# Minibinder designs against a Dimargaritaceae thioesterase domain-containing protein

The starting design was a 75-residue minibinder that laid three β-strands against a sheet of the target, a thioesterase domain-containing protein from Dimargaritaceae. Nothing was measured in the lab: the structures and the effect of every change were computed.

Target: MPLHHVRTVFRRFIRHNGFDAAILAQLAIIEATPGRVVCQVPVQQENTNRLGTAHGGWLATIVDVAGSLSIASYGRDKTGVSVDINTSYLSAAKLGDMLTVDAVCLKLGRNLAFTQVDLKVGEKQVATGRHTKHLGGQPPHPAKPEPSS

Starting design: MSRRVQKLTVFVTYFIDINGKPLYLVIVEAIIHDEDIEDEDKRNYVKRITMILNADISDEELVRIIEDAIKEVLR

The predicted pose of the binder on its target:
Amino acid sequence: MPLHHVRTVFRRFIRHNGFDAAILAQLAIIEATPGRVVCQVPVQQENTNRLGTAHGGWLATIVDVAGSLSIASYGRDKTGVSVDINTSYLSAAKLGDMLTVDAVCLKLGRNLAFTQVDLKVGEKQVATGRHTKHLGGQPPHPAKPEPSS
Amino acid sequence: MSRRVQKLTVFVTYFIDINGKPLYLVIVEAIIHDEDIEDEDKRNYVKRITMILNADISDEELVRIIEDAIKEVLR
Repeated sequence: MPLHHVRTVFRRFIRHNGFDAAILAQLAIIEATPGRVVCQVPVQQENTNRLGTAHGGWLATIVDVAGSLSIASYGRDKTGVSVDINTSYLSAAKLGDMLTVDAVCLKLGRNLAFTQVDLKVGEKQVATGRHTKHLGGQPPHPAKPEPSS
Repeated sequence: MSRRVQKLTVFVTYFIDINGKPLYLVIVEAIIHDEDIEDEDKRNYVKRITMILNADISDEELVRIIEDAIKEVLR
């Protein structure tokens, strides 16, 4: 149920935003529970810098999107607008590596959500990030039904 | 000297939880490089402490809590 919902939200991101479609088309959501999403995405040539390693900006976009999906995993259709995205880079990922993306919503407050995203290749920690979002007052699904209007 | 702290980050924010309670989210995070680890792929890693605190504590108490967390991640 969370997995289907998160996949639906991700498809909407891809259809609504050409940037996400261009660089995250190969991202697959493999697990979802309330507050946590696990994705996999291969490092392809269009995602690399001149050295054949994953581009830092591409990794930061994964933090952006996966953090948002961890909010969606609570049943929310809309995940708010970014307040802050921070990414720290620990090790390189190479062309052909499979990134495992583990995104958690650390706290879902009334107006703010705080997420943490960790990126690995096997046991190698590639990057870690935080994505804070302003929720805009939309009620969560399914814990609080929306008003009929 | 086999172990170096590459980056230390303290993130502190005030927020209102779903029930209207004022809280702090505190994250203390160290990115560490350790040359003594045999597996090269594991030489760079993160140590992190994440805390949710009632926001009714004094500024001095908040600072003490953060300082203790820093000591712990650097230990």

The binder's Phe11, Thr13, Phe15 and Leu25 gathered around the target's Phe114, and its Ile16 made a backbone hydrogen bond with the target's Arg110. Binder residues Ile31, Asn44 and Val46 rested on the target's Leu90, while Glu29, Lys42 and Arg48 formed salt bridges with the target's Arg130, Glu123 and Asp118, respectively. Each design below was made from the best one so far, the incumbent, and compared with it.

Design 1. D17E/I18V changed the end of the binder's first strand and the following loop. Asp17 had grazed the target's Lys107, and both old residues lay lightly against its Gly109 and Arg110. Carrying D17E/I18V, the binder was predicted to be much weaker than the incumbent. Glu17 gained a salt bridge to Lys107, and Val18 only brushed the target. These contacts did not explain the loss, and neither change could be blamed individually.

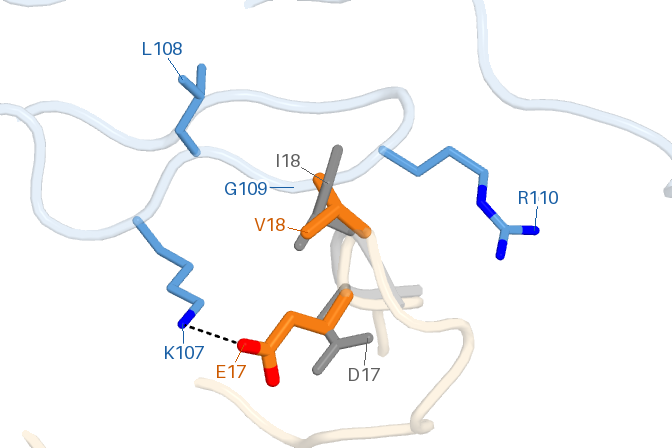
D17E/I18V near the target's Lys107, Leu108, Gly109 and Arg110, with old side chains gray, new ones orange and target residues blue. In every panel, a dashed line is a polar contact in that particular model; the description keeps to bonds found in a majority of the models.

Design 2. F15Y added a hydroxyl to a first-strand ring that packed against the target's Lys107 and Phe114. For this binder, the change was predicted to hinder binding severely. No reliable pose emerged, so the new contacts were unknown. The site may have lacked room or a hydrogen-bond partner for the hydroxyl.

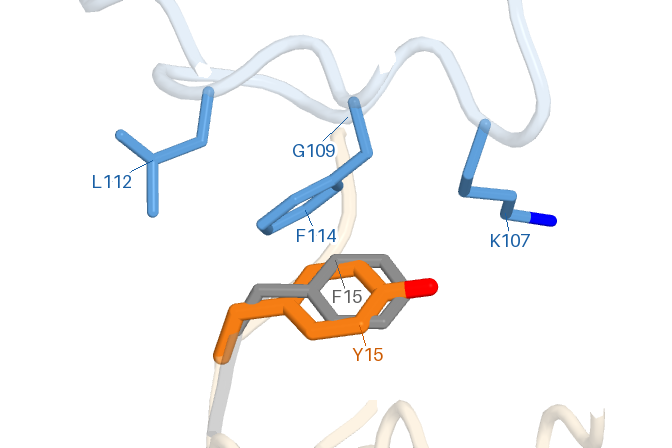
F15Y overlaid on the incumbent's pose, with the target's Lys107, Gly109, Leu112 and Phe114.

Design 3. I27Q replaced a second-strand isoleucine that only just reached the target's Leu106 and Arg130. Of the two, the incumbent and the I27Q variant, the better predicted binder was the variant, which became the new incumbent. Gln27 hydrogen-bonded to the target's Gln116 and Arg130 and packed against the arginine. The binder's Phe11 and Phe15 also picked up contacts with the target's Asn86 and Leu112, respectively. An amide, able to both donate and accept hydrogen bonds, probably suited this polar patch better than a hydrocarbon.

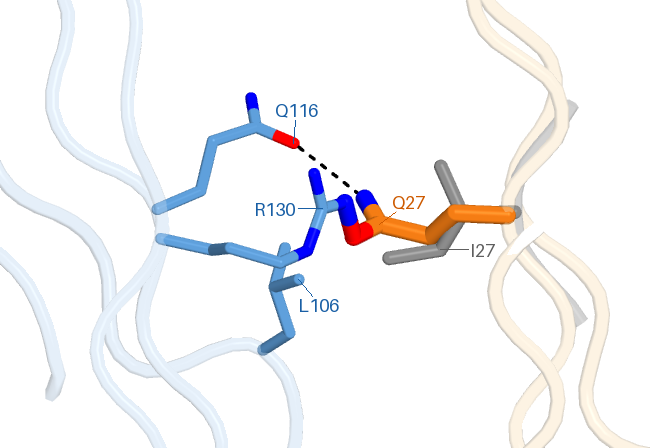
I27Q with the target's Leu106, Gln116 and Arg130.

Design 4. I18L moved the branch point of a loop side chain that skimmed the target's Gly109 and Arg110. Carrying I18L, the binder was expected to be about as strong as the incumbent, which stayed. Leu18 settled against Gly109, but that contact apparently added little.

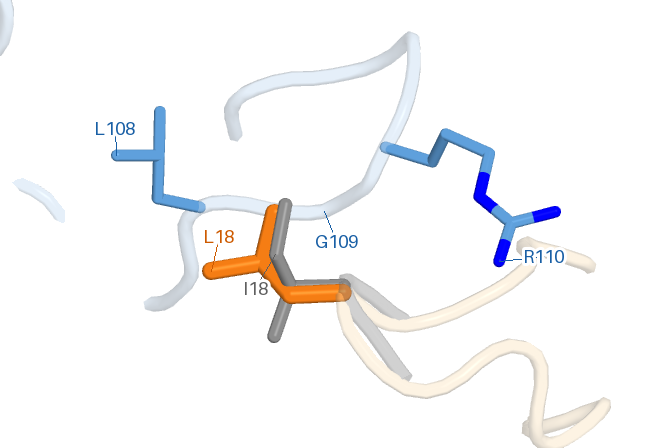
I18L with the target's Leu108, Gly109 and Arg110.

Design 5. L25M/E29K altered the second strand, where Leu25 packed on the target's Phe114 and Glu29 paired with its Arg130. In the prediction, the pair hindered binding greatly. The complex could not be placed with confidence. Lysine may have been repelled by Arg130, or flexible methionine may have packed less well, but the effects were not separated.

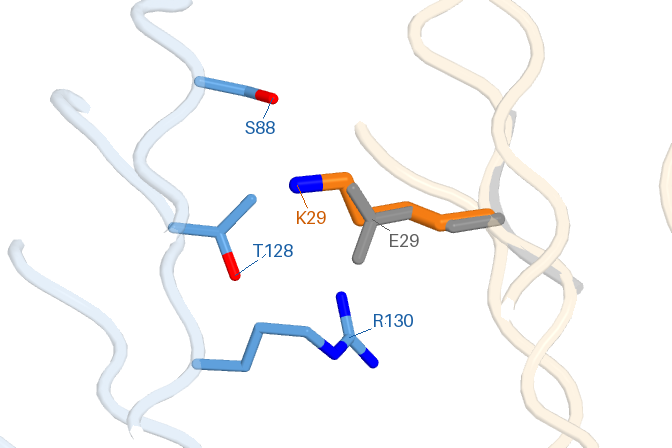
E29K overlaid on the incumbent's pose, with the target's Ser88, Thr128 and Arg130.

Design 6. L23T/Y45S put small polar residues in the second and third strands. Leu23 had no consistent contact with the target, and Tyr45 grazed the target's Leu90 and Gln125. Between the incumbent and this variant, the better modelled binder was the incumbent. Thr23 likewise made no consistent contact, and Ser45 kept only a light touch on Leu90. So little changed at the interface that the cause was unclear, though the larger residues may have supported the binder's own fold.

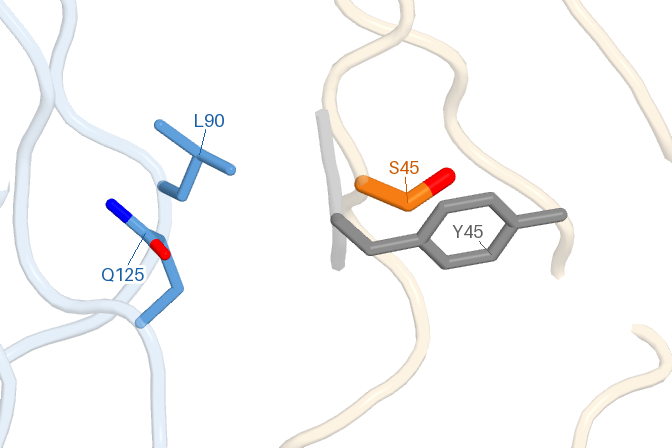
Y45S with the target's Leu90 and Gln125.

Design 7. R48S shortened a third-strand arginine that hydrogen-bonded to the target's Gln116 and Thr128, packed on Gln116 and formed a salt bridge with Asp118. With R48S, the binder was predicted to be weaker than the incumbent. Ser48 scarcely reached Gln116, and the binder's Gln27 lost its hydrogen bond to the target's Arg130. Arginine's reach and charged tip seemed to hold this polar network together.

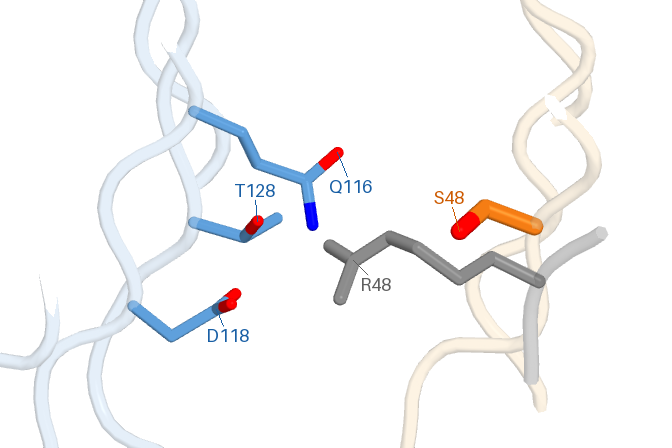
R48S with the target's Gln116, Asp118 and Thr128.

Design 8. N44D/R48E made two third-strand positions acidic. Asn44 had packed on the target's Leu90 and hydrogen-bonded to its backbone, and Arg48 had engaged the target's Gln116, Asp118 and Thr128. For this binder, the changes were computed to hinder binding heavily. Asp44 kept the packing but not the hydrogen bond, while Glu48 bonded to Gln116 and paired with the target's Arg130. New hydrogen bonds appeared elsewhere, but the binder's Gln27 lost its bonds to Gln116 and Arg130, and its Lys7 let go of the target's Ser88. Acids probably made poor substitutes for hydrogen-bond donors here, although each change's share was unknown.

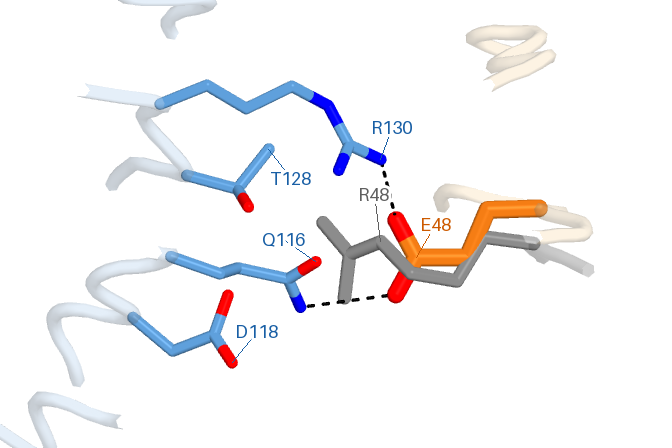
R48E with the target's Gln116, Asp118, Thr128 and Arg130.

Design 9. K42R exchanged basic residues in a loop, where Lys42 packed against the target's Glu123 and formed a salt bridge with it. Neither the incumbent nor the variant was clearly the better predicted binder, so the incumbent was kept. Arg42 retained the packing without the salt bridge, suggesting that this particular pairing contributed little.

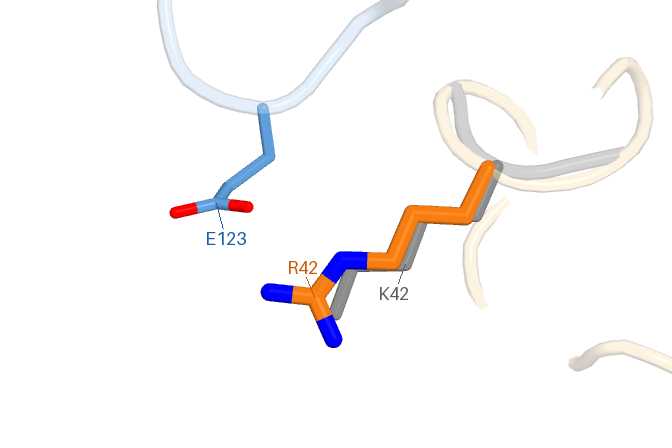
K42R with the target's Glu123.

Design 10. F15N removed the first-strand ring that lay against the target's Lys107, Gly109, Leu112 and Phe114. Carrying F15N, the binder was expected to be weaker than the incumbent. Asn15 packed only on Phe114, and the binder's Ile52 lost its contact with Lys107. Together with the tyrosine result, this pointed to a site that preferred a fully nonpolar side chain of phenylalanine's size.

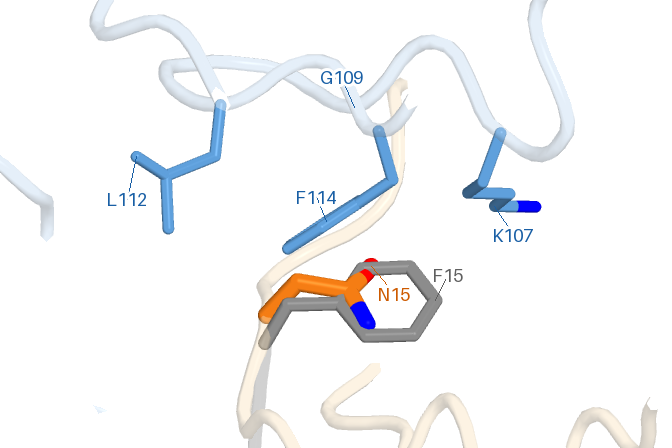
F15N with the target's Lys107, Gly109, Leu112 and Phe114.

Design 11. R48L put a hydrophobic residue in place of the arginine that bonded to the target's Gln116, Asp118 and Thr128. For this binder, it was predicted to hinder binding greatly. Leu48 merely brushed the target's Gln116 and Arg130, and the binder's Phe15 came off the target's Leu112. Leucine offered neither charge nor hydrogen bonds, and it may have fared worse than serine because it covered polar groups without satisfying them.

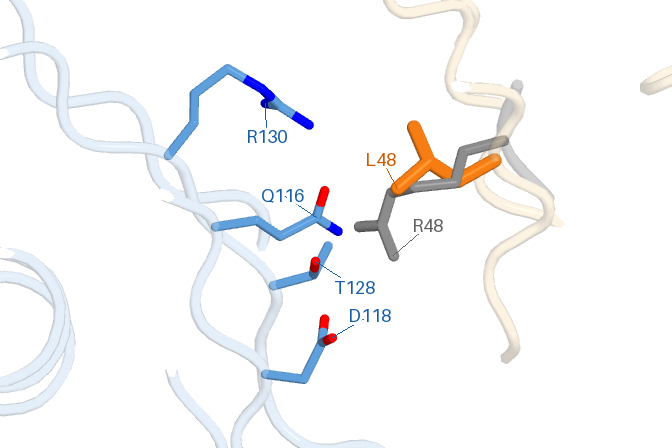
R48L with the target's Gln116, Asp118, Thr128 and Arg130.

Design 12. Y14N replaced a first-strand tyrosine that had only marginal contact with the target's Leu112. Of the incumbent and this variant, neither came out ahead in predicted binding, and the change was dropped. Asn14 touched Leu112 just as lightly. Side chains alternate faces along a strand, so this one probably pointed away from the surface its neighbors engaged.

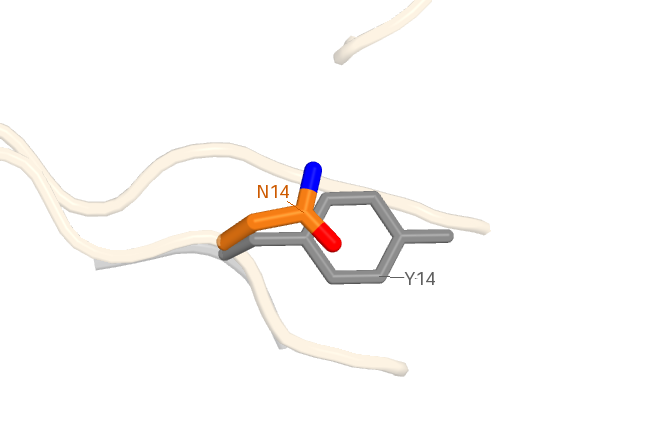
Y14N, with no target residue close enough to be drawn.

Design 13. T13D introduced an acid in the first strand, where Thr13 packed on the target's Phe114. Carrying T13D, the binder was predicted to be stronger than the incumbent and took its place. Asp13 kept the Phe114 contact and added a salt bridge to the target's Arg130, the likely source of the gain. Meanwhile the binder's Leu25 gained packing on the target's Leu106, and its Phe15 lost that on Leu112.

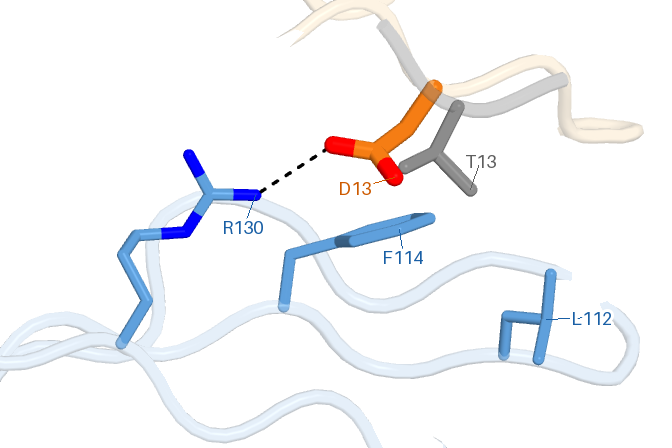
T13D with the target's Leu112, Phe114 and Arg130.

Design 14. K7N shortened and neutralized a first-strand lysine that hydrogen-bonded to the target's Ser88. For this binder, K7N hindered modelled binding. Asn7 hardly reached Ser88, and the binder's Leu25 slipped off the target's Leu106, although Val46 gained a backbone hydrogen bond to the target's Gln125. The loss of length or positive charge may have mattered more than the Ser88 bond itself.

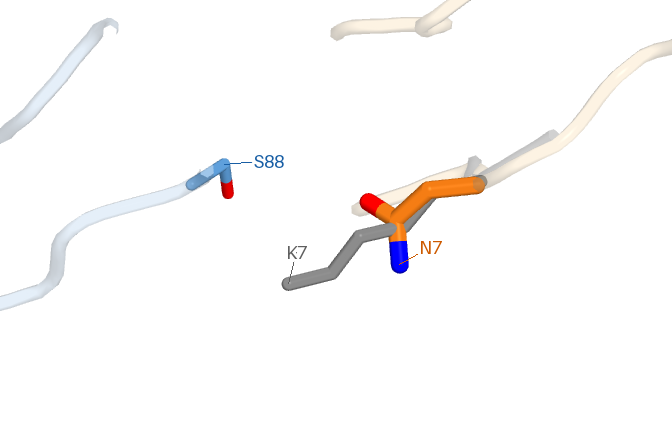
K7N with the target's Ser88.

Design 15. F11W/I18L enlarged a first-strand ring and revisited the loop. Phe11 had packed on the target's Asn86 and Arg130, and Ile18 had grazed its Gly109, Arg110 and Pro140. Of the incumbent and this variant, the better predicted binder was the variant, and both changes were carried forward. Trp11 packed on Arg130 but no longer on Asn86, and Leu18 rested on Gly109. Because I18L alone had been neutral in an earlier background, tryptophan was the likelier contributor, perhaps because its broad, electron-rich ring suited arginine's positive charge.

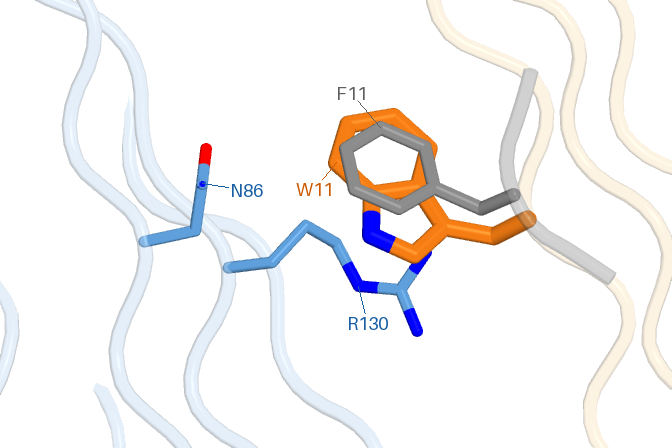
F11W with the target's Asn86 and Arg130.

Design 16. K7R put a different basic residue in place of the lysine bonded to the target's Ser88. With K7R, the binder was expected to be essentially no different from the incumbent, which was retained. Arg7 only grazed Ser88, while the binder's Asn44 gained a hydrogen bond to the target's Ser91. Alongside K7N, this suggested that a long, basic side chain counted for more than the specific bond.

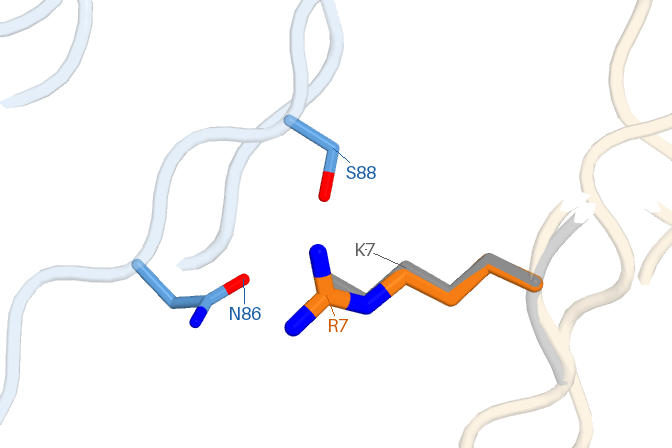
K7R with the target's Asn86 and Ser88.

The best design overall was design 15, carrying F11W/T13D/I18L/I27Q. It was predicted to bind far better than the start, with a confidently modelled interface.

Final design: MSRRVQKLTVWVDYFIDLNGKPLYLVQVEAIIHDEDIEDEDKRNYVKRITMILNADISDEELVRIIEDAIKEVLR

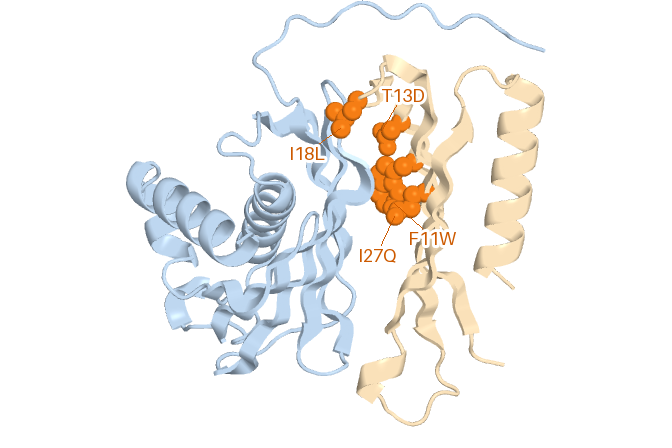
The whole final complex, with the target pale blue, the binder pale orange and the side chains that differ from the start as orange spheres.

Overall, the predictions favored surrounding the target's Arg130 with complementary groups: an acid at binder position 13, an amide at 27 that also reached the target's Gln116, and probably tryptophan at 11. They favored arginine at 48, facing the target's Gln116, Asp118 and Thr128, phenylalanine at 15 against its Lys107 and Phe114, and a long, basic residue at 7. The binder's Leu25 on the target's Phe114, its Ile31 and Asn44 on Leu90, and the backbone bond from its Ile16 to Arg110 persisted, though none was tested alone. Positions 14, 18 and 42 tolerated the single changes tried. The predictions argued against polar groups at 15, small or hydrophobic residues at 48 and asparagine at 7, as well as the paired changes D17E/I18V, L25M/E29K, L23T/Y45S and N44D/R48E.